# A nanobody against spermidine N(1)-acetyltransferase

The starting design is a nanobody that rests all three of its binding loops, the CDRs, on a patch of helix, strand and loop in spermidine N(1)-acetyltransferase from Alphaproteobacteria. All structures and outcomes here come from computer predictions evaluated at the interface, not from measurements.

Target sequence: MTFTIRHAEPADAPALHAILTSPHVVLGTMRLRHMRLKNTEDRLAPDPNLVQLVAASDGEVSGFAELVLNTNVPRASHSAELNMVVTSERSQGKGVARALIGVLIRLCDGYYRIRRISLIVWVDNTRAIELYRALGFKEEGVMRDFVRTEEGYCDALQMARLSNH

Starting nanobody, numbered sequentially along its chain: QLQLVESGGGLVQPGGSLRLSCEASGFTSSILVNGWYRQAPGKQRELVAFIFSEALIKYADSVKGRFTISRDNAKNTVYLQMNSLRPEDTAIYYCAALAFSEGTNEEYWGKGTPVTVSS

Predicted structure:
Amino acid sequence: MTFTIRHAEPADAPALHAILTSPHVVLGTMRLRHMRLKNTEDRLAPDPNLVQLVAASDGEVSGFAELVLNTNVPRASHSAELNMVVTSERSQGKGVARALIGVLIRLCDGYYRIRRISLIVWVDNTRAIELYRALGFKEEGVMRDFVRTEEGYCDALQMARLSNH
Amino acid sequence: QLQLVESGGGLVQPGGSLRLSCEASGFTSSILVNGWYRQAPGKQRELVAFIFSEALIKYADSVKGRFTISRDNAKNTVYLQMNSLRPEDTAIYYCAALAFSEGTNEEYWGKGTPVTVSS
């Protein structure tokens, strides 16, 4: 599968919105009755602490990733949070998420000089956990009953990758 | 073919200014990061400045307040305005770009432009 990775732009909001509202992306405990397009537009507003990338194939957005920097927090400025990684339904299993995270890791190691990238993932998301491990993320702890789901509650796993820069 | 070409280097007295340019050609997707690096004789190459977006620019501590990076997307050109130059700024300056294309992220480099600051 051939795709490109570029900066997210405000014009990407409708396509990103369609991905974010797809059933495979919607979180059970964070399900909003209706997520509005304006919410997605606000997410894409320029912010000096957000690094946002899209993956595109034949001009169609197929994935999105967001890294949150801590540039205004001196004792934490060496760290960042991988806040969101999503792919379109038809692009699942095609290496889009791995490529997006790989670019973010490269940006952190080579340019932002981020020593620590952290993330939170639901414990039952085995595929994502395996991907994060392959990219050098290690488990740091389980946050019990972290998210509300349709079936009750789900634990979340905190993972982090440390760089030797 | 993907190319980065620097220009604007030269000899300048301390306190002077230079503007470096880096023109990119052959890129089919957006460049993710443009950066300027420098390497003095016998030293390791070091990052001087980079620009990810208008909101996300970073400078090395040694050049903050004196150097300004900017980008003209219409011309696929990145600039480094260097003011209040000092002898320790003497180095070969390299333009770099990070882009993702054809399944890989790759870093591209110019050939470098020498800058000499001496009285």

In CDR1, Leu32 and Val33 cover a largely hydrophobic surface that includes target Ile5, Val103 and Leu107. In CDR2, Phe50 lies against target Tyr111 and Tyr112, while Phe52 reaches the strands. CDR3 sets Phe100 between strand and helix and pairs Glu107 with target Arg106. All mutations below are in the nanobody.

## Across the three loops

What does E102L do in CDR3? It comes out behind the starting design in the prediction. Glu102 has no stable partner on the target, yet with leucine there the nanobody cannot be placed reliably. The contacts do not explain why.

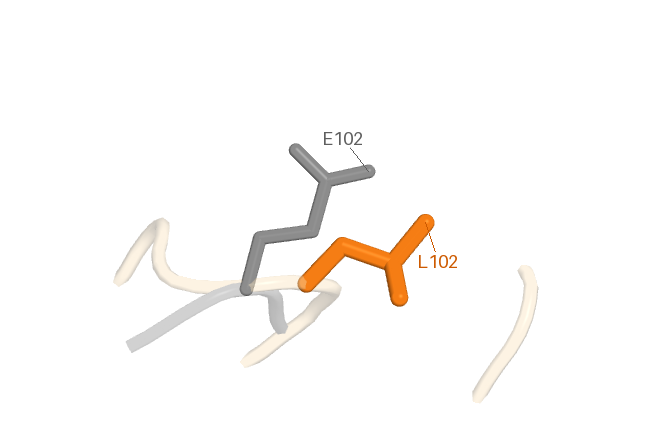
Close-up of E102L, with the old side chain gray and the new one orange; target residues, blue in these views, are too distant to appear here. Here and below, any dashes link polar atoms that lie close in one sampled model; the text counts only contacts that most of the models share.

How does V33A fare in CDR1? It ranks about level with the starting design, which is kept. Val33 packs against target Leu107 and Tyr111, whereas the smaller alanine only grazes them. This particular packing therefore seems to contribute little.

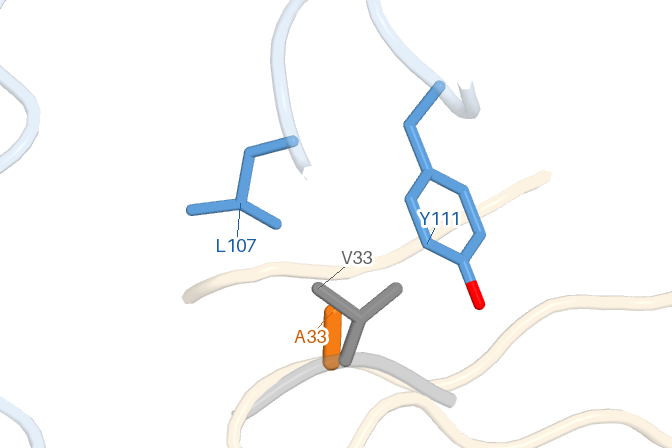
V33A beside target Leu107 and Tyr111.

What happens when L56K puts a charge in CDR2? The mutation is predicted to be harmless but brings no gain, so it is not kept. Leucine's nonpolar contacts with target Pro48 and Val51 give way to a hydrogen bond from lysine to the backbone of target Leu50, apparently an even trade.

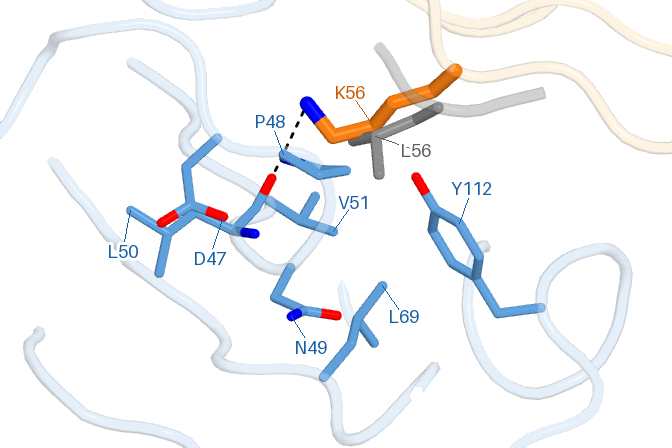
L56K among target Pro48, Leu50, Val51 and Tyr112.

Does S30G make a difference in CDR1? The ranking hardly moves, and serine stays. Ser30 only brushes target Ile5, and glycine makes no lasting contact, so there is probably little to lose. Nanobody Leu56 also slips off target Val51 at no evident cost.

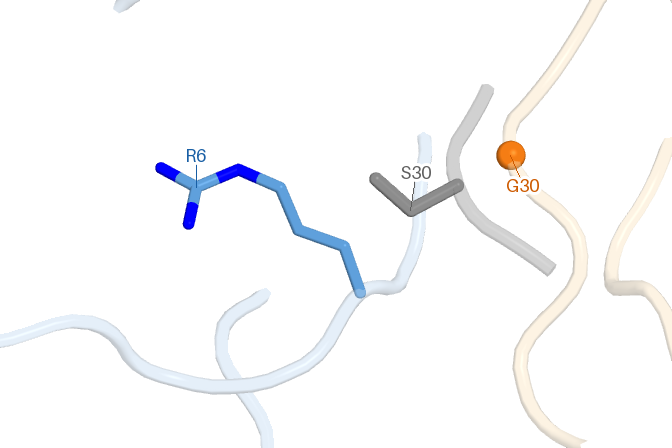
S30G near target Arg6.

## The helix face and its neighboring strand

What comes of E107W in CDR3? This mutant is a far poorer predicted binder than the starting design. Glu107 forms a salt bridge with target Arg106 and a hydrogen bond with target Tyr111. Tryptophan is bulky and uncharged, and the prediction finds no dependable placement for the mutant, plausibly because the charge pair is gone.

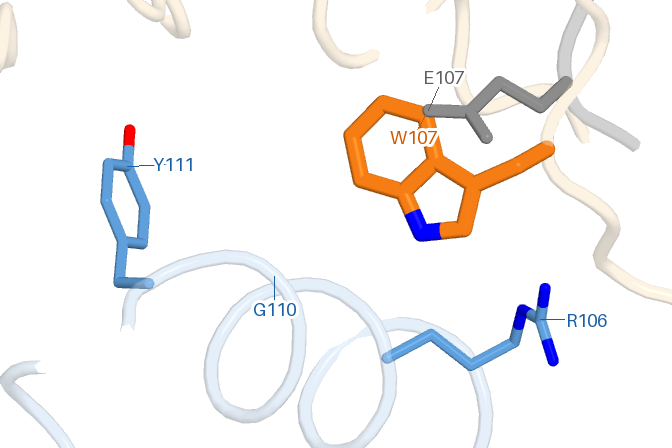
E107W with target Arg106, Gly110 and Tyr111.

And F100I, in the same loop? It ranks far worse than the starting design. The Phe100 ring spans target Phe3, Thr4, Ile5, Ala99 and Val103, and with isoleucine the binding arrangement becomes uncertain. Both side chains are hydrophobic, which suggests that this patch also needs the reach and flat surface of the ring.

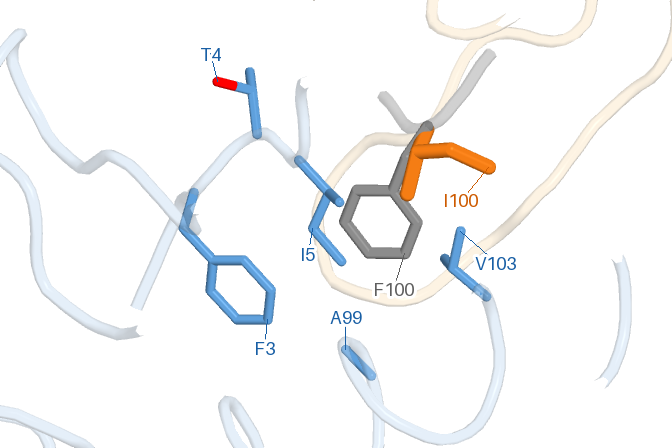
F100I against target Phe3, Thr4, Ile5, Ala99 and Val103.

What does moving a side chain's branch point with L32I do? The mutant comes out ahead in the prediction and becomes the best design so far. In CDR1, Ile32 keeps leucine's packing against target Ile5 and Val103, but gives up the contact with target Arg6 and a backbone hydrogen bond to target His7. Nanobody Phe52 loses its backbone bond to His7 as well.

Meanwhile, two framework residues join the interface: Tyr37 hydrogen-bonds to the backbone of target Gly110, and Leu47 meets target Tyr111. The benefit may come from how the whole nanobody settles, since position 32 itself gains no partner.

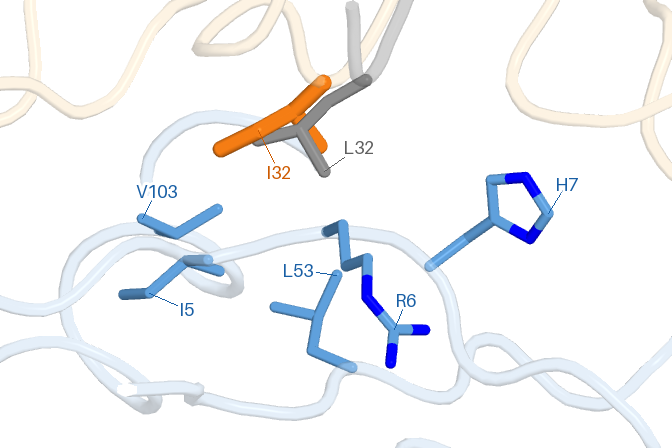
L32I with target Ile5, Arg6, His7 and Val103.

With Ile32 in place, how does L98D rank? It ranks worse than the best design so far. In CDR3, Leu98 lies against target Arg106, Leu107 and Tyr111. Aspartate adds a salt bridge to Arg106 and a hydrogen bond to Tyr111, but leaves Leu107.

The nanobody also shifts. Its Leu56 moves from target Pro48 to His7, its Phe52 leaves target Val51, and its Asn105 loses a backbone hydrogen bond to target Arg106. The new polar bonds apparently cannot repay these losses and the cost of partly burying a charge.

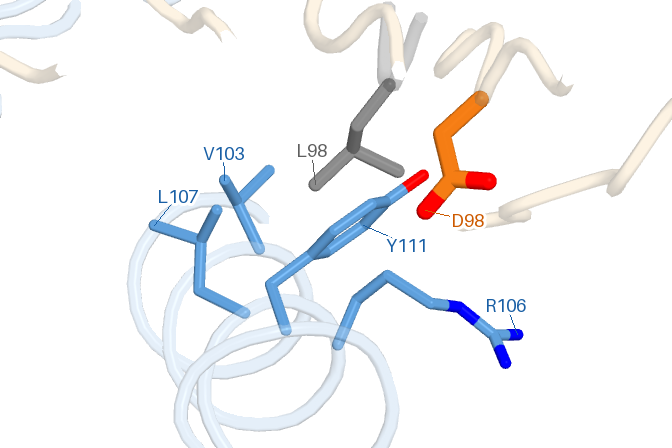
L98D beside target Val103, Arg106, Leu107 and Tyr111.

How does E107W behave in the design carrying Ile32? It is predicted to be harmful here too. Tryptophan rests on target Gly110, but the salt bridge to target Arg106 is gone. Nanobody Val33 and Leu98 lose target Tyr111, and Phe50 loses target Tyr112. New contacts from Ala55 to target Pro46 and from Lys58 to target Tyr111 do not seem to compensate.

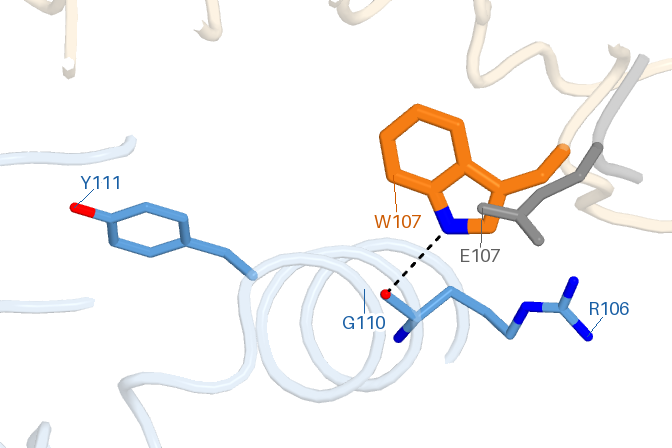
E107W in the Ile32 design, with target Arg106, Gly110 and Tyr111.

## CDR2 on the strands

What does the added hydroxyl of F52Y do? It makes a poorer predicted binder than the best design so far. Tyrosine retains the ring's contacts with target His7, Val51 and Leu53 and hydrogen-bonds to the backbone of target Gln52, while nanobody Ala55 gains target Pro46. However, the ring no longer touches target Leu107. Accommodating the hydroxyl may draw it away from more useful hydrophobic packing.

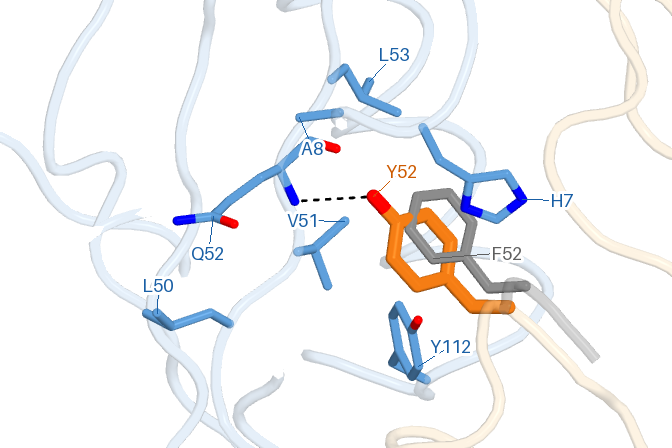
F52Y with target His7, Val51, Gln52 and Leu53.

## CDR3 around target Arg106 and Tyr111

What follows from shortening the acidic side chain with E107D? The mutation is predicted to stabilize the complex, and it joins L32I in the best design so far. Aspartate forms a salt bridge with target Arg106 just as glutamate does, so the contacts alone do not explain the gain. Perhaps the shorter chain gives up less freedom of movement to hold that pairing.

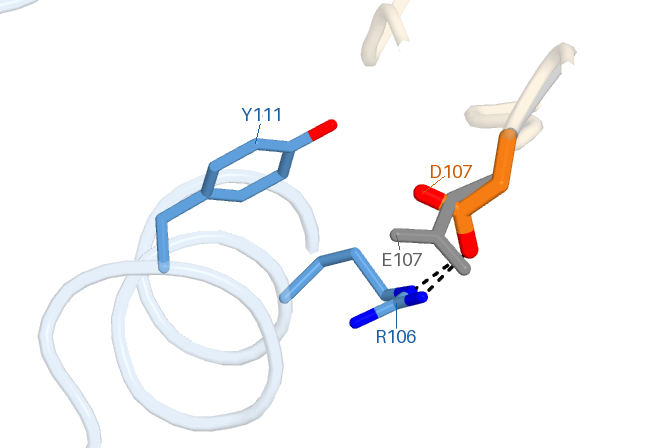
E107D beside target Arg106 and Tyr111.

How about A97Y, near the base of CDR3? It falls far behind the best design so far in the prediction. Despite its size, tyrosine only skims target Tyr111, as alanine does, and nanobody Ser53 loses contact with target His7. The bulk may disturb how the loops sit, though such small contact changes leave the cause unclear.

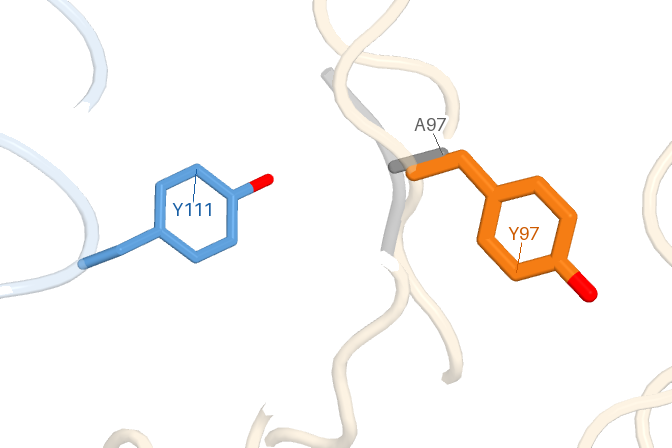
A97Y near target Tyr111.

What does reversing a charge with D107K do? It is predicted to destabilize the complex greatly. Asp107 pairs with target Arg106, whereas the lysine mutant has no trustworthy position on the target. Repulsion between two positive side chains is a likely reason.

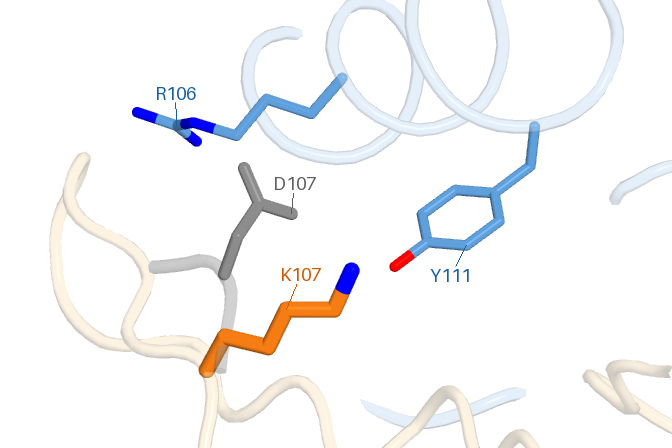
D107K with target Arg106 and Tyr111.

And a neutral, polar side chain there, with D107T? This mutant also ranks far worse, so aspartate stays. Threonine hydrogen-bonds to target Arg106 and Tyr111 but cannot form the salt bridge, and nanobody Ser53 comes away from target His7. Together with the tryptophan and lysine mutants, this suggests that the negative charge itself matters at position 107.

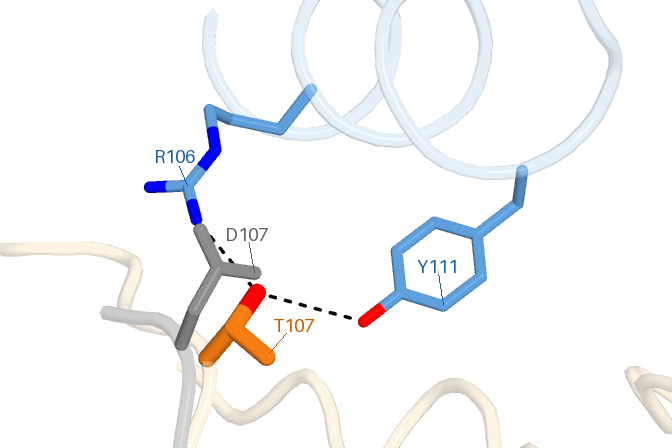
D107T with target Arg106 and Tyr111.

## CDR2 around target Pro48 and Tyr112

What is the effect of L56N? It ranks far better and is carried forward with L32I+E107D. Leu56 by now packs only against target Pro48. Asparagine hydrogen-bonds to the backbone of target Pro48 and Leu50, and both bonds to and packs against target Tyr112. Nanobody Lys58 gains a hydrogen bond to the Pro48 backbone and contact with Tyr112, while Ile32 reaches target Leu107.

A short amide, able to donate and accept hydrogen bonds, seems well matched to this stretch of target backbone. Lysine, tried in the starting design, bonds only to Leu50 and gives no gain, so the wider network probably counts for more than polarity alone.

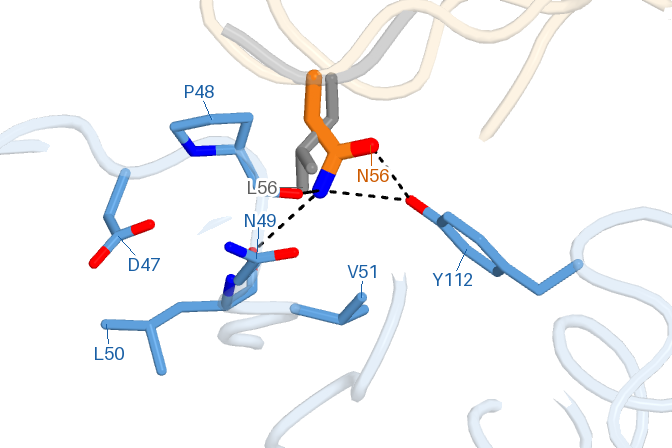
L56N among target Pro48, Leu50, Val51 and Tyr112.

How does asparagine fare nearby, in F50N? It is predicted to be very harmful to the best design so far. Phe50 contacts both target Tyr111 and Tyr112, while asparagine reaches only Tyr111. Nanobody Leu47 and Ser53 lose their packing, and Asn56 loses its bond to target Pro48. CDR3 picks up contacts with target Val103 and Tyr111, but these apparently cannot replace a ring that bridges the two tyrosines.

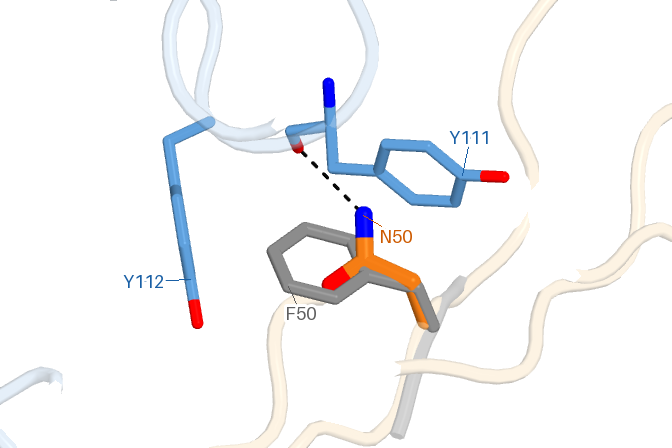
F50N against target Tyr111 and Tyr112.

What happens with a different ring, in F52H? The mutant is a far poorer predicted binder than the best design so far. Histidine keeps contact with target His7 but loses target Val51, Leu53 and Leu107, and the bond from nanobody Asn56 to target Pro48 disappears. As with tyrosine, a more polar ring seems ill suited to this mostly hydrophobic site, and histidine also fills less of it.

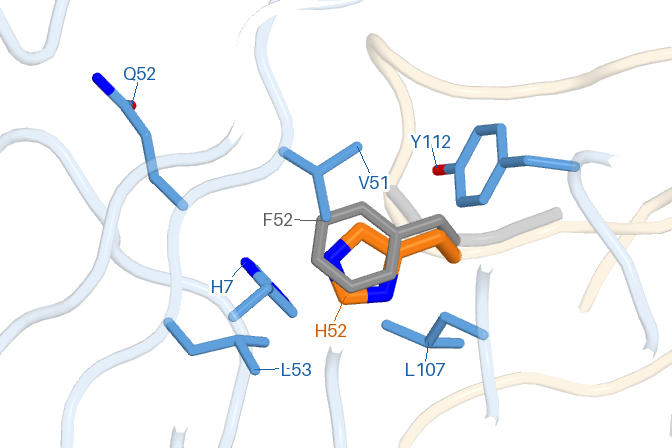
F52H with target His7, Val51, Leu53 and Leu107.

## The whole interface

The best design overall is L32I+L56N+E107D. It ranks far better than the starting design, and its interface is predicted with confidence.

Final sequence: QLQLVESGGGLVQPGGSLRLSCEASGFTSSIIVNGWYRQAPGKQRELVAFIFSEANIKYADSVKGRFTISRDNAKNTVYLQMNSLRPEDTAIYYCAALAFSEGTNEDYWGKGTPVTVSS

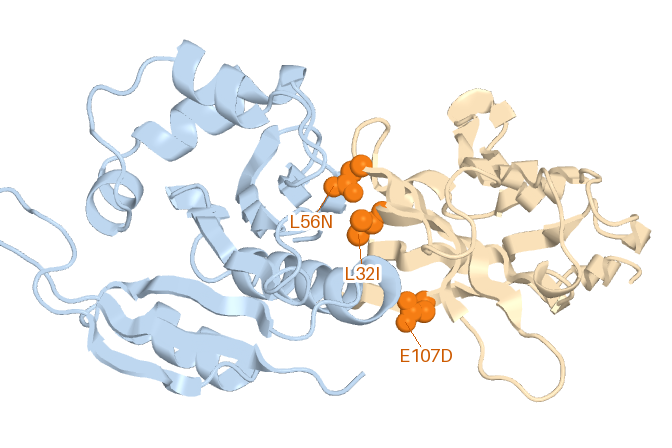
The final complex, with the target pale blue, the nanobody pale orange and the side chains of L32I+L56N+E107D as orange spheres.

What does this target want from a binder? The predictions favor hydrophobic packing flanked by well-matched polar groups. Phenylalanine is preferred over the alternatives tried at three nanobody positions: 50 against target Tyr111 and Tyr112, 52 across target His7, Val51, Leu53 and Leu107, and 100 between the target's first strand and the helix. Isoleucine is favored over leucine at 32, and leucine over aspartate at 98.

At the polar sites, the predictions favor asparagine at nanobody position 56, bonding to the target's backbone and Tyr112, and an acid at 107, preferably aspartate, opposite target Arg106. Positions 30 and 33 tolerate smaller side chains.

The predictions argue against removing or reversing the charge at 107, making 50 or 52 more polar, and placing tyrosine at 97 or leucine at 102. They also caution against counting a new hydrogen bond as a gain in itself: L98D, F52Y and D107T each make one, yet each gives up packing or a salt bridge and ranks worse.